A lone glutamate, set among leucines in a strand near the N terminus, marked the site on the target, a DUF2993 domain-containing protein. An 84-residue minibinder paired one of its own strands with that strand and laid a helix and a loop over the largely nonpolar surface alongside.

Target sequence: MGLLELARVTTPMGLVVDRIVIDGRELSVESEPLAVASRGPLEAEVVLAPEDVSAFVGAKAPPQVKKIELEFLEGAIRATVTVKVIFDISASATLGLRIAENRLEVYGIDDSQVPAPARPMLHNQLASMNPLFDPSSLPFEVRLTSVAISPEGVRLRGQASLP

Starting binder: GVETLTLTVRGETVTAEIEQDPDDPDRFNVTLRHGDRTKDFVIERDGNTVRVYLPEDFFDPDNPVLITAYFQIALIFLHAVQNQ

Here is the predicted structure of the unmutated complex.
């Protein structure tokens, strides 16, 4: 069983993907002309490292934000945002990831600890970061099937079709 | 040694020169030529894994034929690894 691995891929939105792994099951090679084919879709896994997600989110932060800290948990990401007005004000929200229309999106699971006047700003910021990952920018046709969050980062699963 | 392959990509001819790194038997230097343009790539083996490194212009390439050829060669390496 062979794997094709692509390491440290930067998307057009600026997110670094730590690796993309494609299972090379049932490849065939023809010699005249030289060509590679598969008998069906190939299983694929996309790995996002916590530090790369954190860097992406930080780069997208509005100017009022002094600091964003992400904690990767089992099934969720806790974001703590510090804004400087006269003094530092911090708030935390619990975020989830989902696949919507074949794109990776972030959404709010629990914003109850965010002051009510600030909740629209949170939701606008999340919307502006979406999609976090869009496989249509890849040279392969990719269909995302699942996403998992853990302390080690984010794992997307899907199927890839050779062109 | 140096291996030479000819690929047809979208009706266009690409020649590949593949040279195993003399200091690392699992590292291969791949030089692709399409017309008067050339581009250098690396393919690595690690057990049952074939590793590739995307060029910086992957999403907006000057010559997409060369990028496609690189992946086709990587898949040929992958086929070889899984069939030993």
């Amino acid at each position: 069983m062979g794997l094709l691995e692509l390491a440290r891929v930067t998307t057009p939105m600026g997110l670094v993907v730590d690796r993309i792994v494609i299972d090379g099951r049932e490849l065939s090679v023809e010699s005249e002309p030289l060509a590679v084919a598969s008998r069906g879709p190939l299983e694929a896994e996309v790995v996002l490292a916590p530090e790369d997600v954190s860097a992406f989110v930080g780069a997208k932060a509005p100017p009022q934000v002094k600091k964003i800290e992400l904690e990767f948990l089992e099934g969720a990401i806790r974001a703590t945002v510090t804004v400087k007005v006269i003094f530092d004000i911090s708030a935390s929200a619990t975020l989830g990831l989902r696949i919507a229309e074949n794109r990776l999106e972030v959404y709010g699971i629990d914003d109850s600890q965010v002051p009510a006047p600030a909740r629209p700003m949170l939701h606008n910021q999340l919307a502006s970061m979406n999609p976090l990952f869009d496989p249509s920018s890849l040279p392969f046709e990719v269909r995302l099937t699942s996403v998992a969050i853990s302390p080690e980062g984010v794992r997307l699963r899907g199927q890839a079709s050779l062109p | 040694g140096v291996e030479t392959l000819t690929l047809t990509v979208r009706g266009e001819t690409v020649t590949a020169e593949i040279e195993q790194d003399p200091d690392d038997p699992d590292r291969f230097n791949v030089t692709l030529r399409h017309g008067d343009r050339t581009k250098d790539f690396v393919i690595e083996r690690d057990g049952n894994t074939v590793r590739v490194y995307l060029p910086e212009d992957f999403f907006d390439p000057d010559n997409p034929v060369l990028i496609t050829a690189y992946f086709q060669i990587a898949l040929i390496f992958l086929h070889a690894v899984q069939n030993q």

All structures and outcomes described here were computed from models of the interface, not measured. Each round changed the template, meaning the best binder up to that point.

Round 1 made the change His79→Met in the binder's helix, where histidine had rested against target Leu27, Ser28 and Val29. Predicted binding came out level with the template, which was kept. Methionine held the same neighbours and reached target Val36, but contacts elsewhere were both gained and lost, perhaps cancelling out.

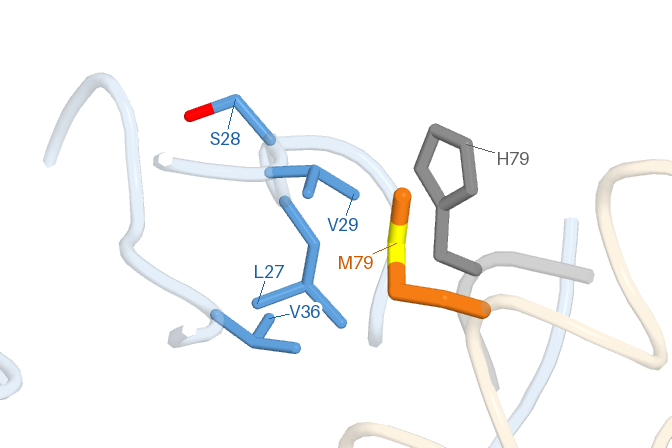
His79→Met beside target Leu27, Ser28, Val29 and Val36, with the old side chain gray, the new one orange and target residues blue. Throughout, dashed lines are the polar contacts of just the one model drawn; the text counts only contacts that most of the models share.

Round 2 introduced Phe59→Leu in the binder's loop, where the ring had touched target Val9, Thr11, Pro12 and Ser137. The computed verdict was an improved binder, and it became the template. Leucine retained only Val9 and Pro12, while binder Phe71 gained target Ile22. The smaller side chain may have let the surrounding interface settle better.

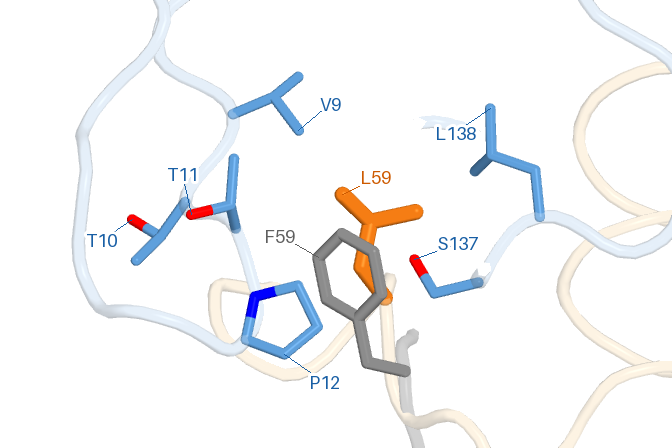
Phe59→Leu near target Val9, Thr11, Pro12 and Ser137.

Round 3 combined Leu54→Phe, at a loop position touching target Leu6, with Ala74→Ser, at a helix position touching target Leu4. The pair was predicted to favor binding and was carried forward. Both residues kept their partners, and binder Val52 and Phe58 also met Leu6. Closer packing around that leucine was a plausible cause, though neither change could be credited alone.

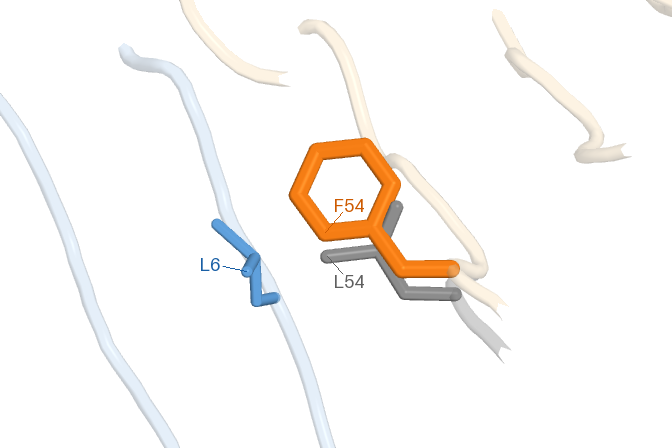
Leu54→Phe beside target Leu6.

Round 4 tried Thr6→Val and Val52→Arg. The threonine had only grazed target Leu34, whereas Val52, in the pairing strand, had lain against target Leu4 and Leu6 and shared a backbone hydrogen bond with Glu5. Modelled binding fell far below that of the template. Arginine kept the bond and the Leu6 contact but lost Leu4. A long, charged side chain among leucines was the likelier culprit.

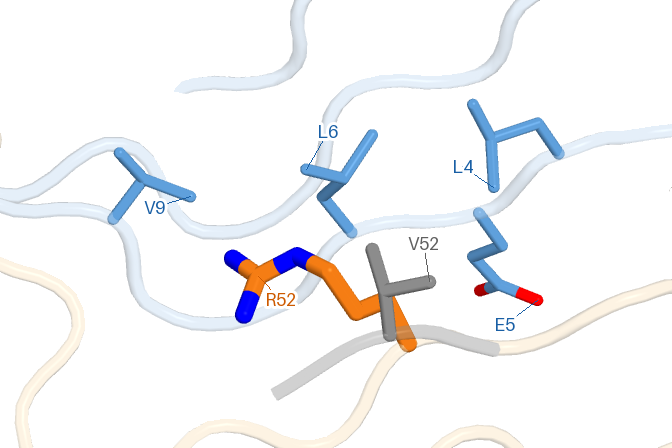
Val52→Arg with target Leu4, Glu5, Leu6 and Val9.

Round 5 made Ile67→Lys in the helix, where isoleucine had touched target Pro139. The prediction was an impaired binder, and the template stood. Lysine stayed against the proline and hydrogen-bonded to the backbone of target Ser137. However, binder Arg10 lost its bond to Pro139, and binder Val52 and Phe58 parted from target Leu4 and Leu6, respectively. In this setting the losses may have outweighed the gains.

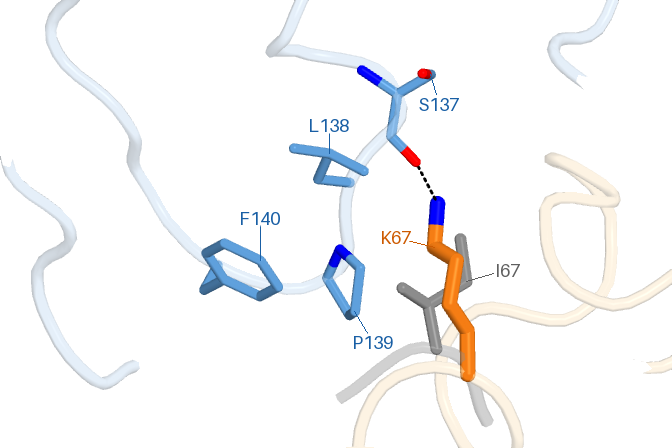
Ile67→Lys along target Ser137 to Phe140.

Round 6 brought Phe71→Asp and Leu75→Glu to the helix. Phe71 had contacted target Leu6, Ile22 and Phe140, and Leu75 had contacted target Leu4, Leu27, Val36 and Leu42. The changes were predicted to disfavor binding strongly and were dropped. No reliable bound arrangement emerged, probably because carboxylates are costly to strip of water and this nonpolar surface offered nothing in return.

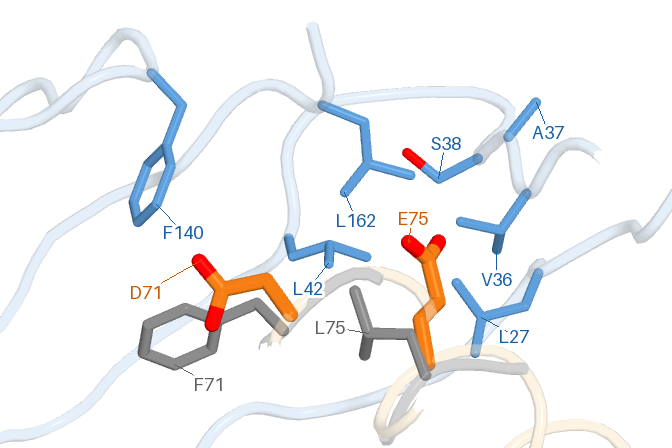
Phe71→Asp and Leu75→Glu, laid onto the template's pose, near target Leu27, Val36, Leu42 and Phe140.

Round 7 joined Phe54→Leu, Phe58→Ala and Ile67→Lys. Both rings had touched target Leu6, Phe58 had also met target Val9, and Ile67 had lain against target Pro139. Predicted binding showed a gain, making this the new template. Leu54 and Ala58 had no lasting target contact, and Lys67 again bonded to target Ser137. The strand pairing lengthened as binder Val52 bonded to target Ala7, while binder Tyr53 and Glu56 met target Ala7 and Thr10. Lysine alone had brought the same new bonds yet fared worse, so its value apparently depended on the loop, or the smaller loop residues supplied the benefit.

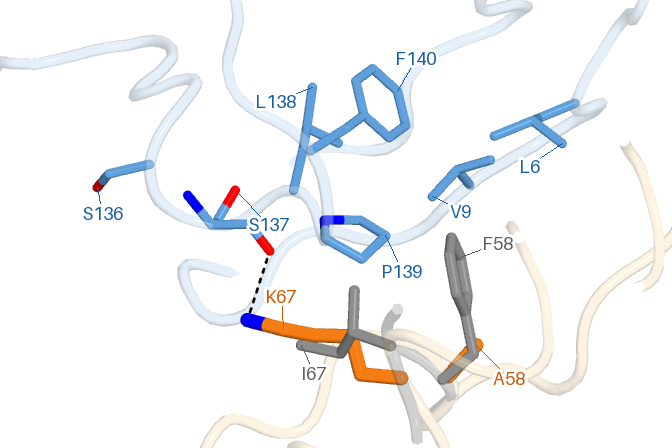
Ile67→Lys and Phe58→Ala with target Leu6, Val9, Ser137 and Pro139.

Round 8 paired Asp40→Thr, at a strand position without a steady target partner, with Gln82→Leu, where the helix had hydrogen-bonded to the backbone of target Gly24. The modelled verdict was an equivalent binder, leaving the template in place. Thr40 remained unengaged, and leucine exchanged the bond for contact with target Gly2, suggesting that the bond was replaceable.

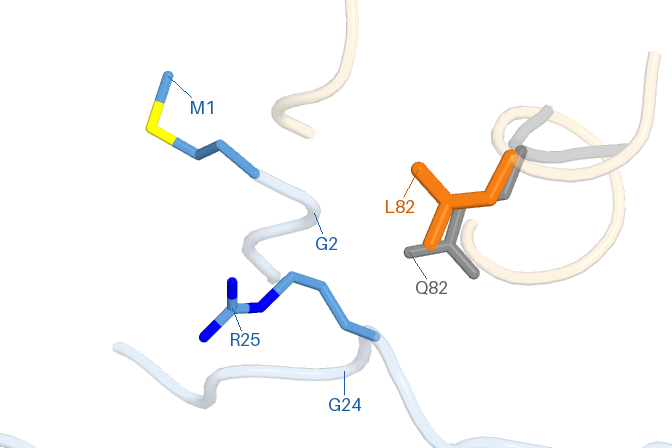
Gln82→Leu near target Gly2 and Gly24.

Round 9 made Asn48→Ser in a loop residue whose backbone had bonded to that of target Leu3. The change was computed to be neutral for binding and was not retained. Serine preserved that bond and added one to the backbone of target Met1, which may have been worth little at a chain end.

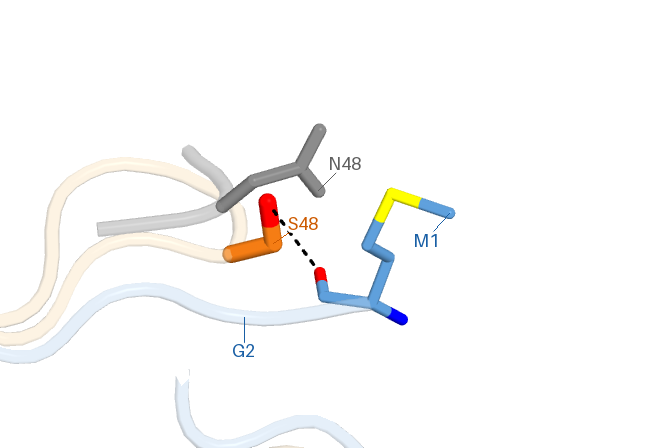
Asn48→Ser beside target Met1 and Gly2.

Round 10 tried Leu5→Phe, in the binder's first strand against target Leu34, and Phe71→Ile, where the ring had met target Leu4, Ile22, Pro139, Phe140 and Leu162. Predicted binding matched the template, which stayed. Phe5 still touched Leu34, and Ile71 reached target Leu6, Pro139 and Phe140. New helix contacts elsewhere may have made up for the smaller side chain.

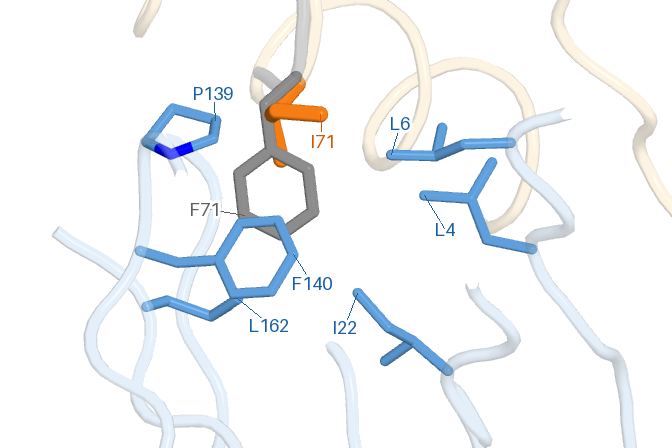
Phe71→Ile among target Leu4, Leu6, Ile22 and Phe140.

Round 11 combined Pro61→Asp, Lys67→Tyr and Gln82→Leu. The loop proline had touched target Pro12, and the lysine and glutamine had bonded to target Ser137 and Gly24. The computed verdict was a poorer binder, which was set aside. Asp61 left Pro12, Tyr67 kept only target Pro139, and Leu82 met target Gly2. Since Leu82 had been tolerated earlier, suspicion fell on the other two changes.

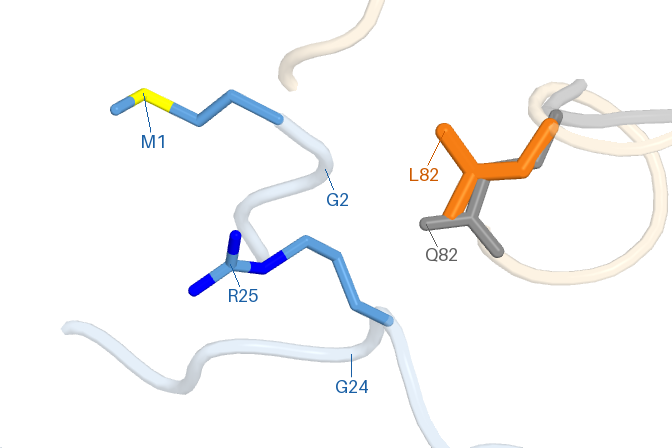
Gln82→Leu with target Met1, Gly2, Gly24 and Arg25.

Round 12 applied Leu5→Met, Phe71→Ile and Ile76→Phe. Leu5 had touched target Leu34, Phe71 the cluster around target Phe140, and the helix residue Ile76 both target Leu34 and Val36. The set was predicted to be binding-neutral and was not adopted. Met5 only brushed Leu34, Ile71 had the same partners as in round 10, and Phe76 lost Val36. New hydrogen bonds from binder Thr6 and Gln72 to the target backbone possibly compensated.

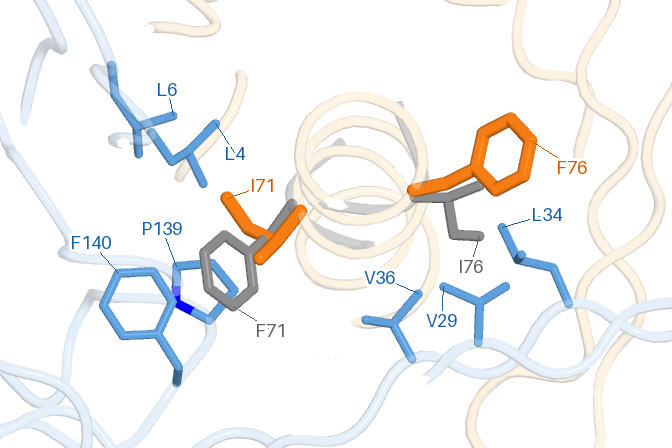
Phe71→Ile and Ile76→Phe near target Leu6, Leu34, Val36 and Phe140.

Round 13 made Val52→Asp, where valine had touched target Leu6 and paired its backbone with target Glu5 and Ala7. Modelled binding showed a loss relative to the template, which was retained. Aspartate kept all those contacts, and only the one between binder Glu56 and target Thr10 disappeared. The contacts thus explained little, and the cost of placing a charge against leucine was the likelier reason.

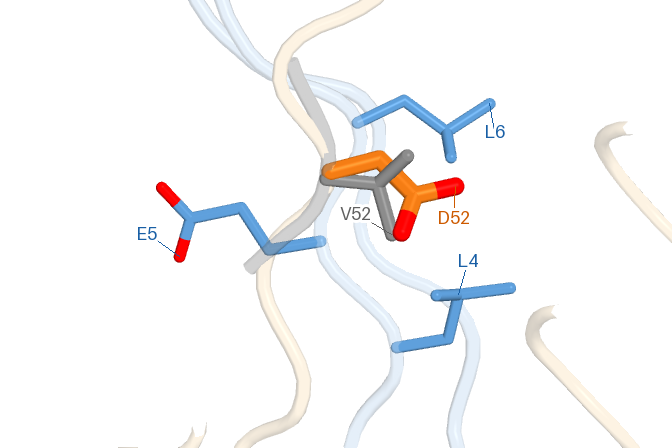
Val52→Asp beside target Leu4, Glu5 and Leu6.

Round 14 introduced Glu56→Leu, in the loop against target Thr10, and Gln82→Asn, at the bond to target Gly24. The prediction was an equivalent binder, so neither change was kept. Leucine still touched Thr10, and asparagine bonded to the backbones of target Gly2 and Gly24. Neither the charge at 56 nor the length at 82 seemed critical.

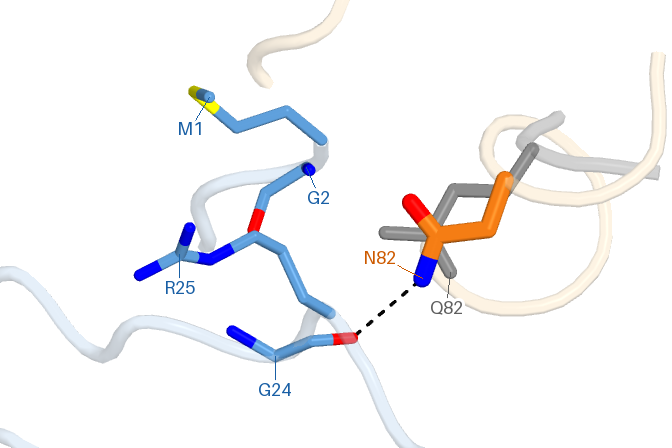
Gln82→Asn near target Gly2 and Gly24.

Round 15 grouped Leu59→Phe, Pro61→Asp and His79→Ile. Leu59 had touched target Val9 and Pro12, Pro61 had shared Pro12, and His79 had lain along target Leu27 to Val29. Together the changes were expected to disfavor binding, and they were discarded. Phe59 traded Pro12 for target Leu138 and Pro139, Asp61 disengaged, Ile79 added target Val36, and binder Lys67 lost its bond to target Ser137. Uncovering Pro12 may have contributed, although no change was isolated here.

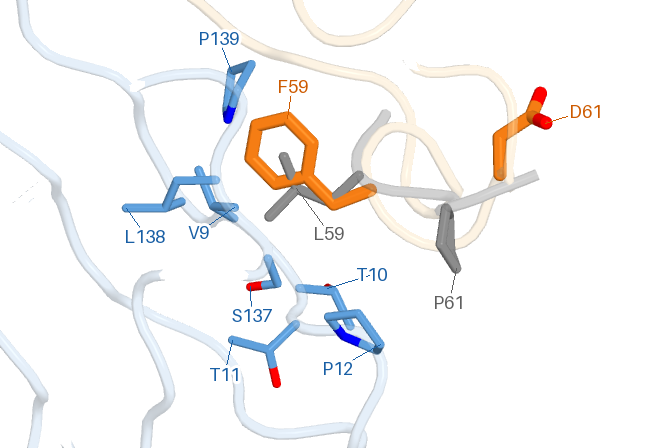
Leu59→Phe and Pro61→Asp with target Val9, Pro12, Leu138 and Pro139.

Round 16 tried Leu7→Ile, at a strand position against target Leu34, with Val50→His and Val52→Tyr. The valines had hydrogen-bonded along the target strand, their side chains meeting its Leu4 and Leu6. Predicted binding showed a large loss, and the template was unchanged. The variant could not be placed on the target with confidence, plausibly because two bulky rings crowded the paired strands apart.

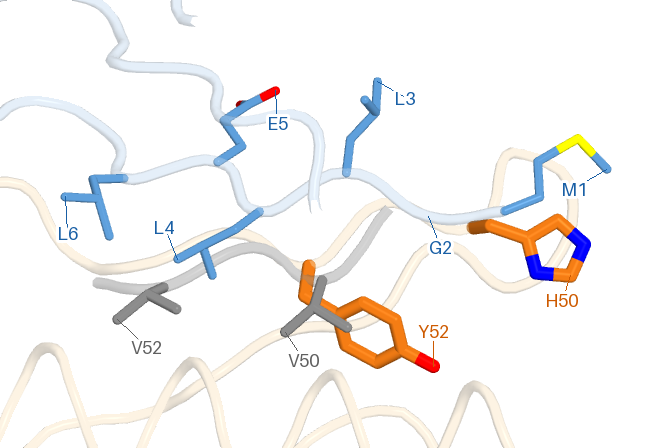
Val50→His and Val52→Tyr, laid onto the template's pose, along target Met1 to Leu6.

Round 17 combined Thr49→Tyr, Lys67→Tyr and Phe71→Ile. Thr49, in the pairing strand, had skimmed target Leu3 and Glu5, Lys67 had engaged target Ser137 and Pro139, and Phe71 had occupied its nonpolar cluster. The computed verdict was a severely impaired binder, which was not kept. Tyr49 leaned on Leu3 and Glu5, but Tyr67 lost the Ser137 bond and Ile71 touched only target Phe140. Ile71 had been tolerated twice, so a tyrosine or the combination was probably responsible.

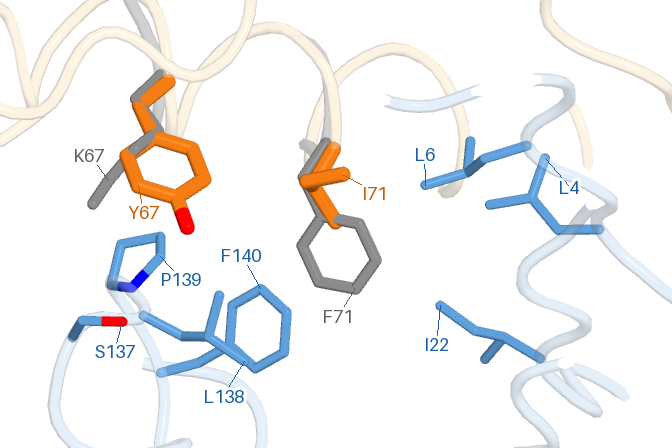
Phe71→Ile and Lys67→Tyr near target Ile22, Ser137, Pro139 and Phe140.

The best design overall was the template from round 7, predicted to bind far better than the start. It carried Phe58→Ala, Phe59→Leu, Ile67→Lys and Ala74→Ser, with position 54 returned to leucine, and its interface was modelled with confidence.

Final binder: GVETLTLTVRGETVTAEIEQDPDDPDRFNVTLRHGDRTKDFVIERDGNTVRVYLPEDALDPDNPVLKTAYFQISLIFLHAVQNQ

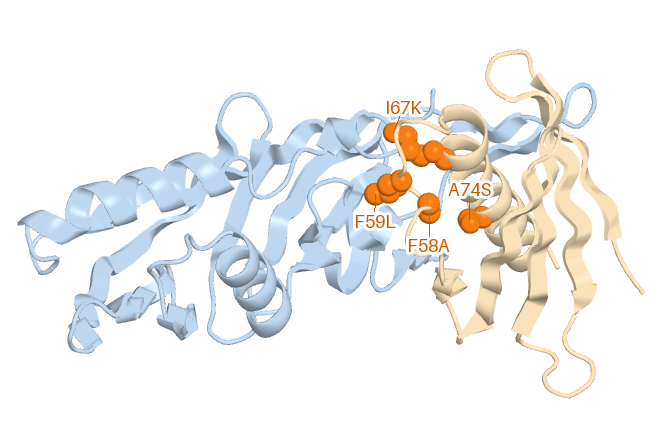
The whole final complex, with the target pale blue, the binder pale orange and side chains that differ from the start as orange spheres.

Against this target, the predictions favored a binder strand hydrogen-bonded to the backbone of target Leu3, Glu5 and Ala7, with small nonpolar side chains at binder positions 50 and 52 and with Arg51 forming a salt bridge to the glutamate. They also favored a nonpolar helix face, built on Phe71, Leu75, Ile76 and Leu78, covering target Leu4, Leu27, Val36 and Phe140. The binder's loop did best with alanine at 58, leucine at 59 and proline at 61, and lysine at 67 was favored only alongside the smaller residues at 54 and 58. Binder positions 48, 56, 79 and 82 allowed some latitude, and extra hydrogen bonds at 48 and 82 brought no evident gain. The predictions weighed against variants with charge at 52, 71 or 75, bulky rings at 50 and 52, aspartate at 61, or tyrosine at 67.